Scientist: The target is a MarR family winged helix-turn-helix transcriptional regulator: MASPSVGELMTRFGMAAQLFQTRLEAGLAPYGLTIPQMSVLSHLVALAKPLRVTEIARAVEVGQPAVTKMLTKFENAGWVGFITSAEDRRSKAVVATDNGRKLLAEVQQSIFPTLGGFFSEWKSEDLANFSEYLKKVIQLMDDRPQTNI

The starting binder is this nanobody: QVQLVESGGGLVQAGGSLRLSCAASGRTSSLFLMGWFRQAQGKEREFVATINLDNGVTYYTNSVKGRFTISRDDATNTVYLQMNSLKPEDTAIYYCAATDEEDVRRNPFFLFFVYWGQGTQVTVSS

Here is the predicted structure of the unmutated complex.
């Protein structure tokens, strides 16, 4: 077969993204987590520093009202806590708790082998090339604003 | 790009100690998280330990708590895994892993680590 059309590539990319998201959602469901909630918790744990709601919203590309709702759920579950500055009581930051870190580790240990297993028969060169092409796509979508000439 | 090189693996008696090193080179100024994973023959790769390079906070899997210590040398961008009281079940290939802040920030899923070393063998004999 000759080179695929751009339309074919866009269709395949969309299908792959949807299938991956569906599998990840299924793996998170036993933990009561959605993908955006997992993303918020994982950022708090991985960055391991207090983050303001605005910083979290920017990092996960979700609106602040949705992030605030997630954090309320996480606080009620004991996965996060809030820190208030004595110098600026309007400045609140969020940290993961030990229980939040434990939950993330459990989820990762449950899901990572299953999702990673889809690539188990791939040659190293094919994985590297695929990763590089995905990196290029991510960069193009991130760098090209709507009004760009 | 970031390259990670592990060293310090080898053969050791049960109860003994080893210190693994992971040297990072390349565009290391944005590295945010480094850690260790291990893979025993016939098993899945498993998390061992991480260290946040900004604030020094560490996390360990339960099976190594109290025996292993992750640490770093800021001057050389090197992370260490001090492994004490080694057991035969610690036998594995140990991999260093790292990610930078941008990769973590743009990763909406649970996968933290983008950069991986080639691994170093640790064998614990009885």
């Amino acid at each position: 077969m000759a080179s695929p059309s751009v339309g074919e590539l866009m269709t395949r990319f969309g299908m792959a993204a949807q299938l991956f998201q569906t599998r990840l959602e299924a793996g998170l469901a036993p933990y009561g987590l959605t993908i955006p909630q997992m993303s918020v918790l994982s950022h708090l744990v991985a960055l391991a520093k207090p983050l303001r709601v605005t910083e979290i919203a920017r990092a996960v590309e979700v609106g602040q009202p949705a992030v605030t709702k997630m954090l309320t759920k996480f606080e009620n579950a004991g996965w996060v806590g809030f820190i208030t500055s004595a110098e600026d009581r309007r400045s609140k930051a969020v940290v993961a708790t030990d229980n939040g870190r434990k939950l993330l580790a459990e989820v990762q240990q449950s899901i990572f082998p299953t999702l990673g297993g889809f690539f188990s028969e791939w040659k190293s060169e094919d994985l590297a090339n695929f990763s590089e092409y995905l990196k290029k796509v991510i960069q193009l979508m991130d760098d090209r604003p709507q009004t760009n000439i | 790009q970031v390259q990670l090189v592990e060293s310090g693996g080898g053969l050791v008696q049960a109860g003994g100690s080893l210190r693994l090193s992971c040297a990072a080179s390349g565009r290391t100024s944005s590295l945010f998280l480094m850690g260790w994973f291990r893979q025993a023959q016939g098993k899945e790769r498993e998390f061992v330990a991480t260290i946040n390079l900004d604030n020094g906070v560490t996390y360990y899997t339960n099976s190594v708590k109290g025996r292993f210590t992750i640490s770093r040398d800021d001057a050389t961008n090197t992370v260490y895994l001090q492994m004490n009281s080694l057991k035969p079940e610690d036998t594995a290939i140990y991999y260093c892993a790292a990610t930078d802040e941008e990769d973590v920030r743009r990763n909406p899923f649970f996968l933290f680590f983008v950069y991986w070393g080639q691994g170093t063998q640790v064998t614990v004999s009885s």

What is the site like?

Colleague: It is mostly helical. The target offers hydrophobic residues such as F20, L24, M38 and L47, alongside charged ones such as D98, R101 and D142. All structures and binding effects here are computed, not measured. Numbering runs sequentially along each chain, without an antibody scheme.

Scientist: What does the binder mutation F32L do in CDR1?

Colleague: It is predicted to boost binding greatly and becomes the baseline. The starting nanobody cannot be placed reliably, whereas L32 rests against target L47. The smaller hydrophobic side chain may fit there more easily.

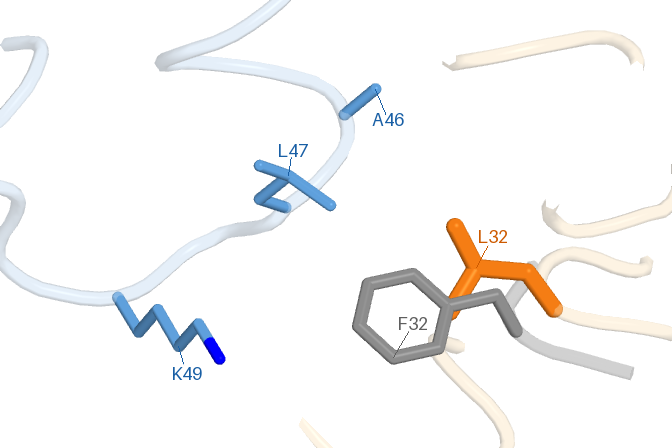
F32L near target A46, L47 and K49, with the old side chain gray, the new one orange and target residues blue. The close-ups each come from a single predicted structure, whose polar contacts are dashed; only those that persist from model to model count as bonds in the text.

Scientist: How about N52R in CDR2 with F109L in CDR3?

Colleague: That variant is computed to be unfavorable. N52 hydrogen-bonds to the backbone of target A46 and L47; arginine instead brings positive charge near target K49. Binder F109 contacts target L24 and I35, but leucine keeps only I35, and the pose moves. Either mutation could be responsible.

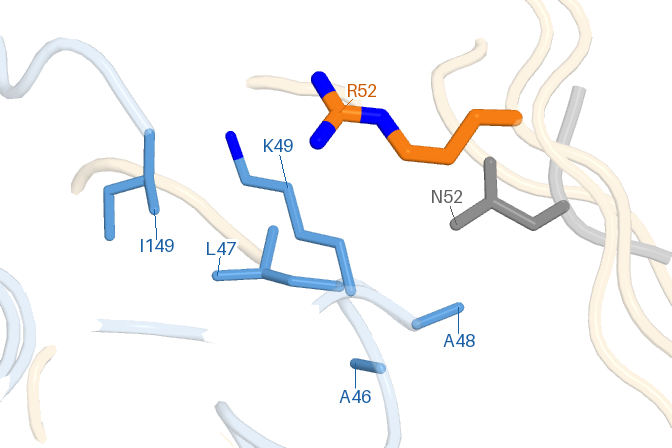
N52R with target A46, L47, A48 and K49.

Scientist: And F109L paired with D100T, also in CDR3?

Colleague: Predicted binding is essentially unchanged, so the baseline stays. Position 100 has no lasting target contact either way, while L109 keeps target L24 and trades I35 for F20.

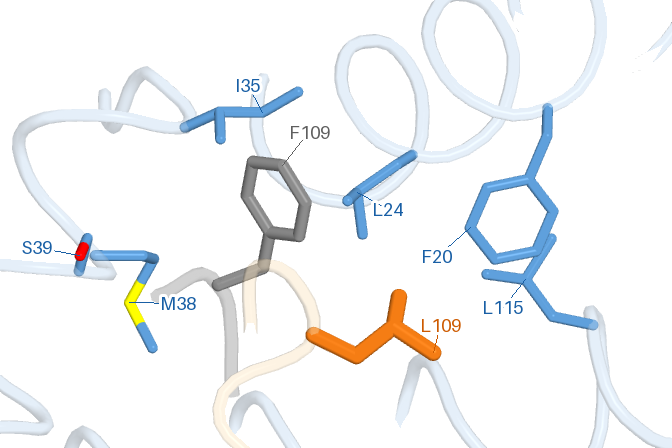
F109L with target F20, L24 and I35.

Scientist: What if F109L comes with F110R?

Colleague: Together they are predicted to destabilize the complex severely. Binder F110 normally lies against target L24, M38, V107, Q108 and I111. With both rings replaced, no reliable pose remains, perhaps because this largely hydrophobic surface accommodates charge poorly.

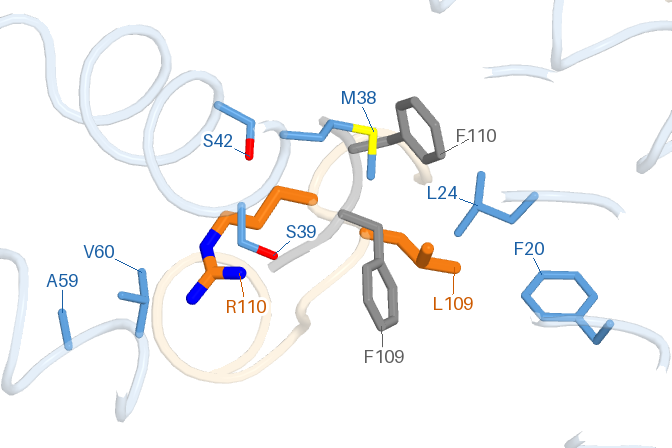
F109L and F110R with target F20, L24 and M38.

Scientist: What about F109M with F112Y, further along CDR3?

Colleague: This pair is computed to be strongly unfavorable. Methionine retains target L24 and I35, but binder F112's contact with the target's own F112 gives way to a tyrosine grazing target Q108. Binder F110 also loses target V107 and Q108. The added hydroxyl may be costly, though its effect is not isolated.

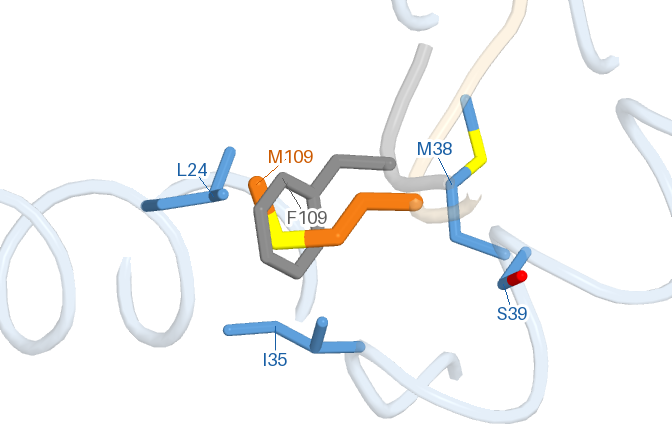
F109M with target L24, I35 and M38.

Scientist: And F109I alone?

Colleague: It is computed to be about neutral and is not kept. Isoleucine preserves the hydrophobic contacts with target L24 and I35, while binder F110 exchanges target V107 and Q108 for F20.

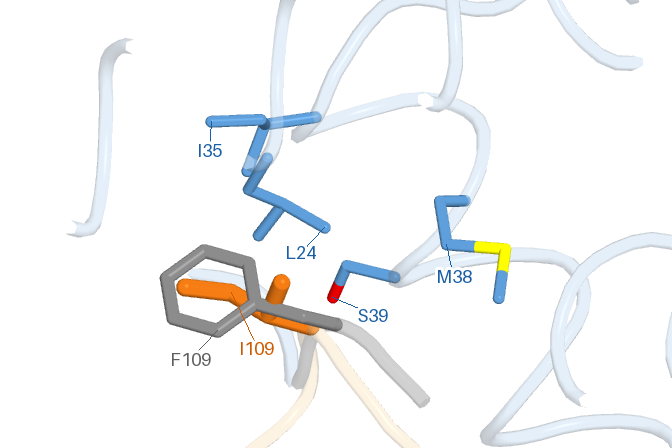
F109I with target L24, I35 and M38.

Scientist: What happens with Y59W in CDR2?

Colleague: It is predicted to stabilize the complex and joins F32L in the baseline. Tyrosine leans on target R101; the larger tryptophan also reaches target V45. Binder framework residue K65 gains a salt bridge to target D98, so some of the benefit may be indirect.

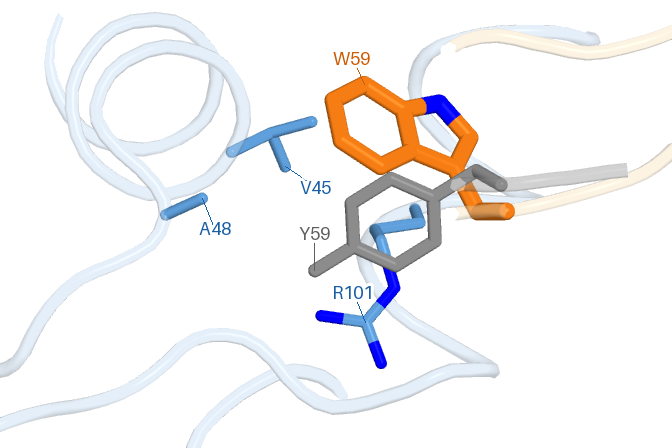
Y59W with target V45, A48 and R101.

Scientist: How does F110R fare by itself?

Colleague: It is predicted to diminish binding. The ring's contacts with target L24, M38, Q108 and I111 are replaced by arginine's with S42 and H43, suggesting that the charge favors more polar surroundings. The salt bridge from binder K65 also disappears.

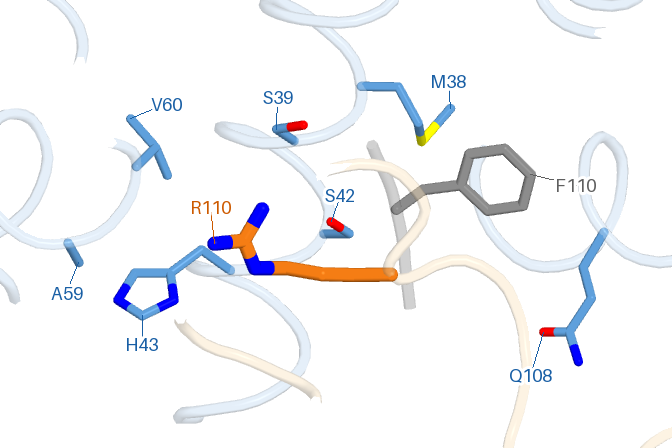
F110R with target M38, S42, H43 and Q108.

Scientist: Suppose N55H in CDR2 accompanies F112L?

Colleague: The computed effect is unfavorable. H55 keeps asparagine's hydrogen bond to the backbone of target A48 and adds one to L47. Binder L112 leaves target F112 for S42, V45 and L104. Elsewhere, binder W59 loses target V45 and binder F110 loses target Q108. These mixed changes give no clear explanation.

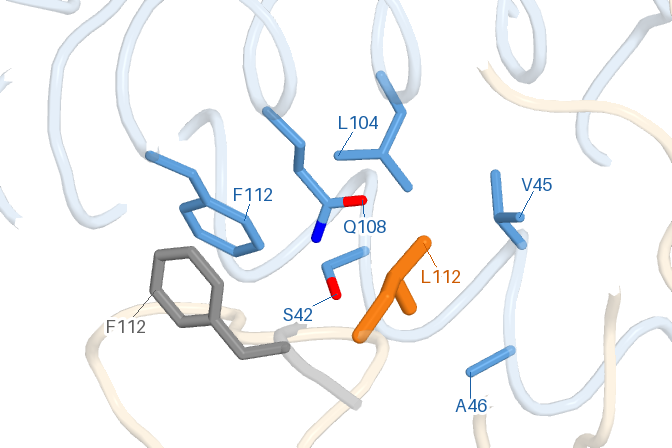
F112L with target S42, V45, L104 and F112.

Scientist: What does R106H do in CDR3?

Colleague: It is predicted to destabilize the complex. Arginine forms a salt bridge with target D142. Histidine still hydrogen-bonds there, but being shorter and mostly uncharged, it is probably a poorer partner for the carboxylate.

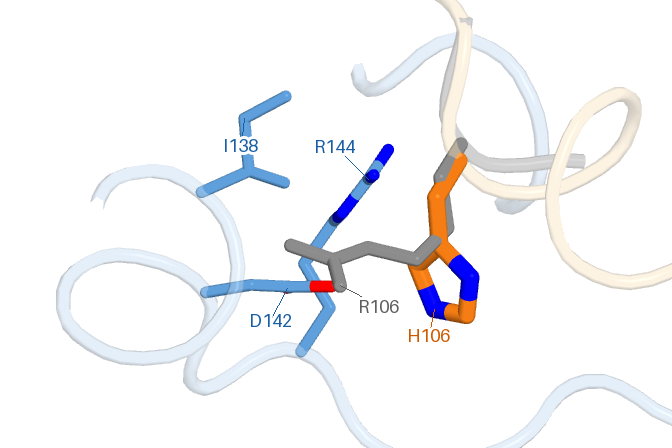
R106H with target I138, D142 and R144.

Scientist: And D54E in CDR2 together with F109I?

Colleague: That combination is predicted to diminish binding. D54 has no persistent contact, and glutamate merely brushes target K49. In this baseline, binder F109 touches target F20, Q21, L24 and I35; isoleucine holds only I35, and the nanobody shifts.

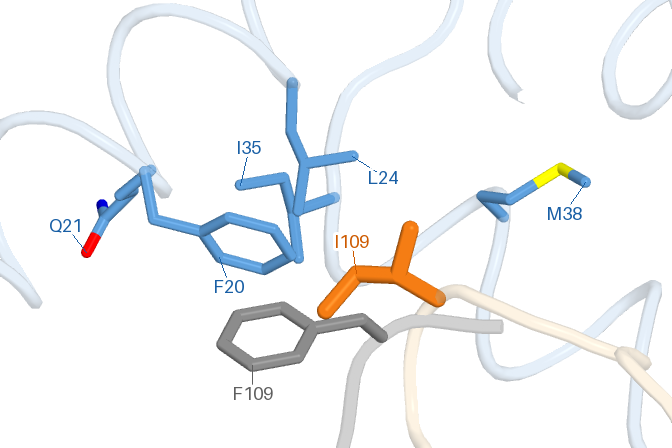
F109I with target F20, Q21, L24 and I35.

Scientist: What about F109I alone, now that W59 is present?

Colleague: Here it is computed to be unfavorable. Isoleucine keeps target L24 and I35 but gives up F20 and Q21, and binder V104 loses a backbone hydrogen bond to target H43. A previously neutral mutation may now carry a cost because the ring covers more surface in this baseline.

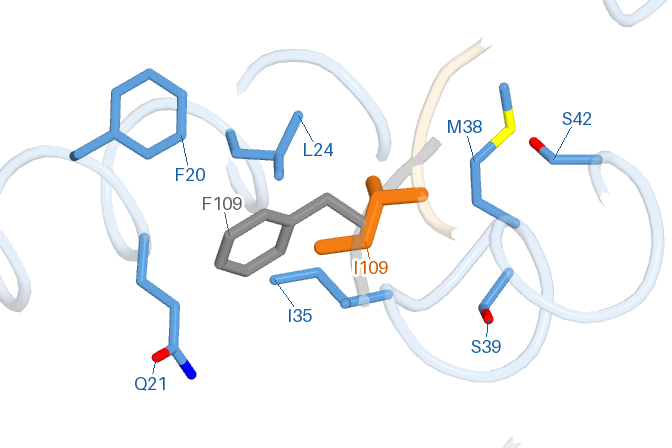
F109I beside target F20, Q21, L24 and I35.

Scientist: How do N107Y and F112L behave together in CDR3?

Colleague: They are predicted to boost binding, and both enter the baseline. N107 only skims target S39 and H43. Tyrosine lies against target I138 and R144, hydrogen-bonds to D142 and makes a backbone hydrogen bond with H43; a ring with a polar tip plausibly suits this mixed surface. Binder L112 trades target F112 for A46 and L104, adding a backbone hydrogen bond with Q108. The pose changes, and neither mutation can take sole credit.

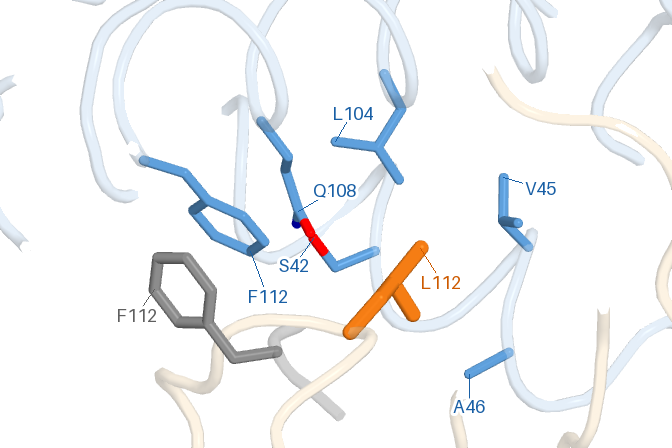
F112L with target A46, L104, Q108 and F112.

Scientist: What does F109L do on that baseline?

Colleague: It is predicted to diminish binding sharply. The ring now nestles against target F20, L24 and M38, whereas leucine scarcely reaches M38, S39 and S42. Binder Y107 and P108 lose backbone hydrogen bonds too, suggesting that the ring helps position the loop.

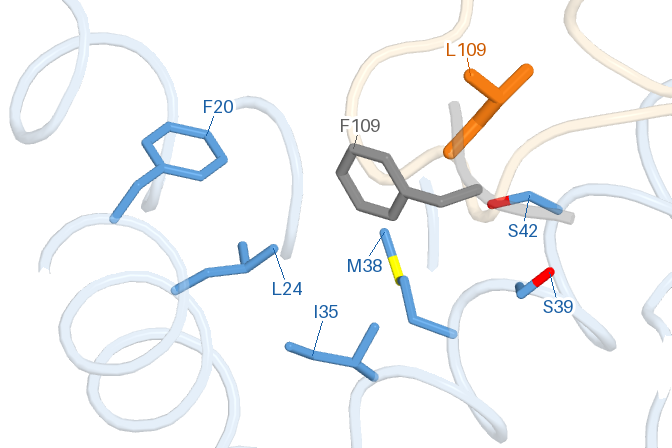
F109L with target F20, L24, M38 and S39.

Scientist: And S30G in CDR1?

Colleague: Predicted binding hardly changes, so serine stays. Neither residue contacts the target consistently, although binder F109 picks up target I35.

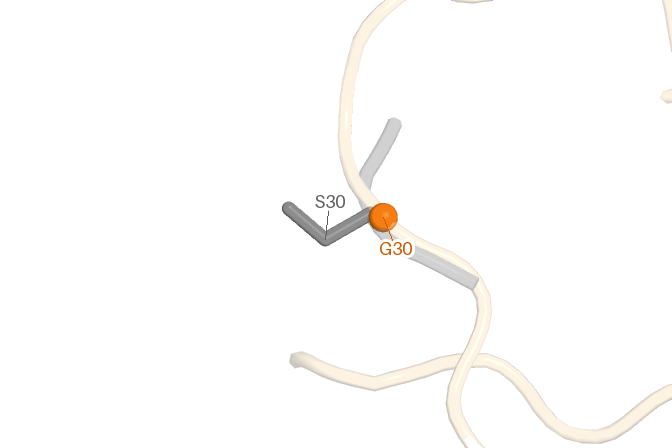
S30G, with no target residue near enough to show.

Scientist: What about reverting with W59Y while adding T99I in CDR3?

Colleague: The variant is computed to be highly unfavorable. W59 now touches target R101 and K102, and tyrosine keeps only R101. The nanobody moves, losing the salt bridge between its K65 and target D98. Position 99 has no stable contact with either side chain, but could affect loop shape.

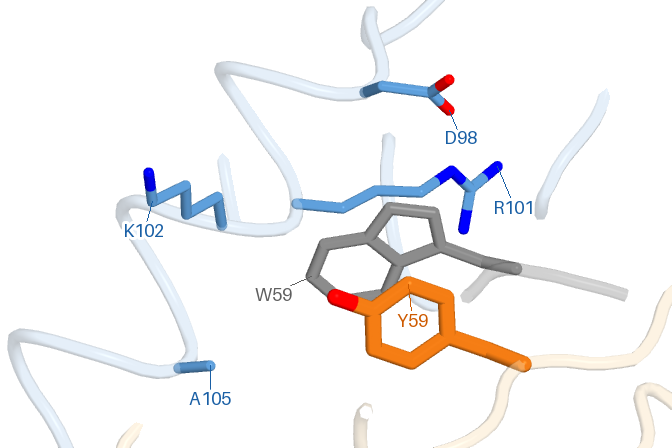
W59Y with target D98, R101 and K102.

Scientist: And W59Y with D103L in CDR3?

Colleague: These are predicted to destabilize the complex. Tyrosine adds a hydrogen bond to target R101 but loses K102. Position 103 has no regular target partner before or after, yet binder Y107 loses its contacts with target D142 and R144. The two mutations' effects cannot be separated.

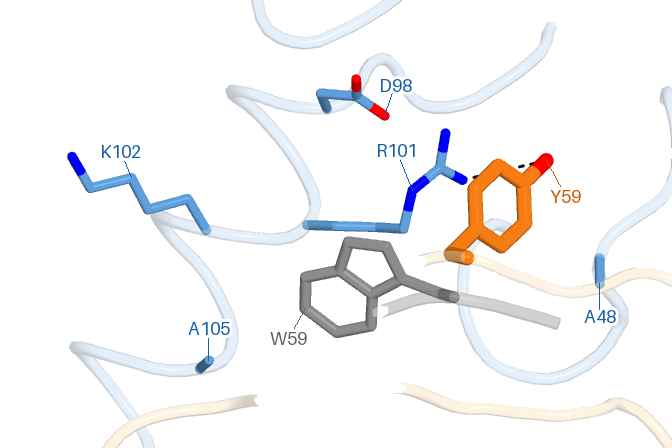
W59Y with target A48, R101 and K102.

Scientist: What does S29F do in CDR1?

Colleague: It is predicted to diminish binding greatly. Neither side chain engages the target steadily, so local contacts do not explain it. The pose shifts, and binder V104 and Y107 lose backbone hydrogen bonds to target H43, which points to an indirect effect.

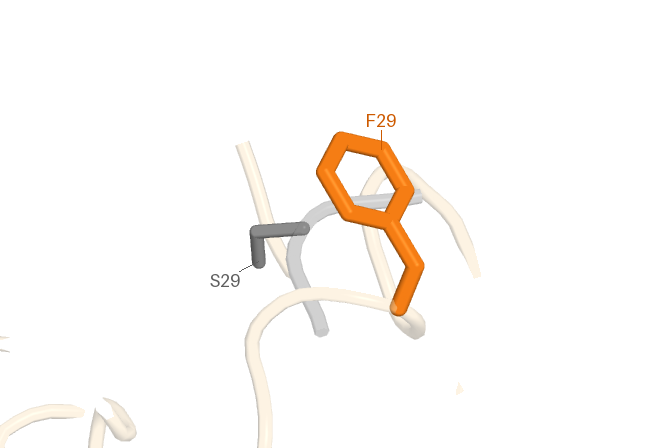
S29F with the old binder overlaid on the new pose and no target residue near enough to show.

Scientist: Which design is best overall?

Colleague: The one carrying F32L, Y59W, N107Y and F112L, which has a confidently modelled interface and is predicted to bind far better than the start: QVQLVESGGGLVQAGGSLRLSCAASGRTSSLLLMGWFRQAQGKEREFVATINLDNGVTWYTNSVKGRFTISRDDATNTVYLQMNSLKPEDTAIYYCAATDEEDVRRYPFFLLFVYWGQGTQVTVSS

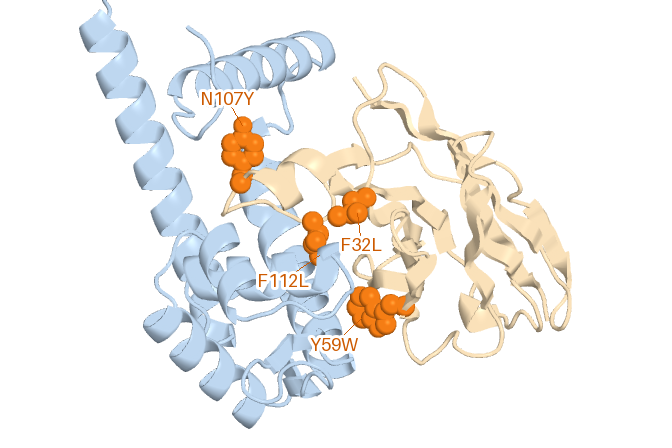
The whole final complex, with the target pale blue, the binder pale orange and side chains differing from the start as orange spheres.

Scientist: So what does this target want from a binder?

Colleague: The predictions favor a hydrophobic stretch in CDR3: phenylalanine at 109 against target F20, L24 and M38, and another at 110, which ends up against target S42, H43 and A46. Leucine at 112, beside target A46 and L104, is favored in combination with tyrosine at 107. That tyrosine and a positively charged arginine at 106 both engage target D142.

Outside CDR3, they favor leucine at 32 against target A46 and L47, and asparagines at 52 and 55 to hydrogen-bond with the target backbone from A46 to A48. Tryptophan at 59 covers target R101 and K102, while binder K65 pairs with target D98.

They argue against arginine at binder position 110, histidine at 106 and a bulky ring at 29, even though that position lies outside the interface. Smaller side chains at 109 are also best avoided: some are tolerated in an early baseline, but those tried in the improved ones are predicted to diminish binding.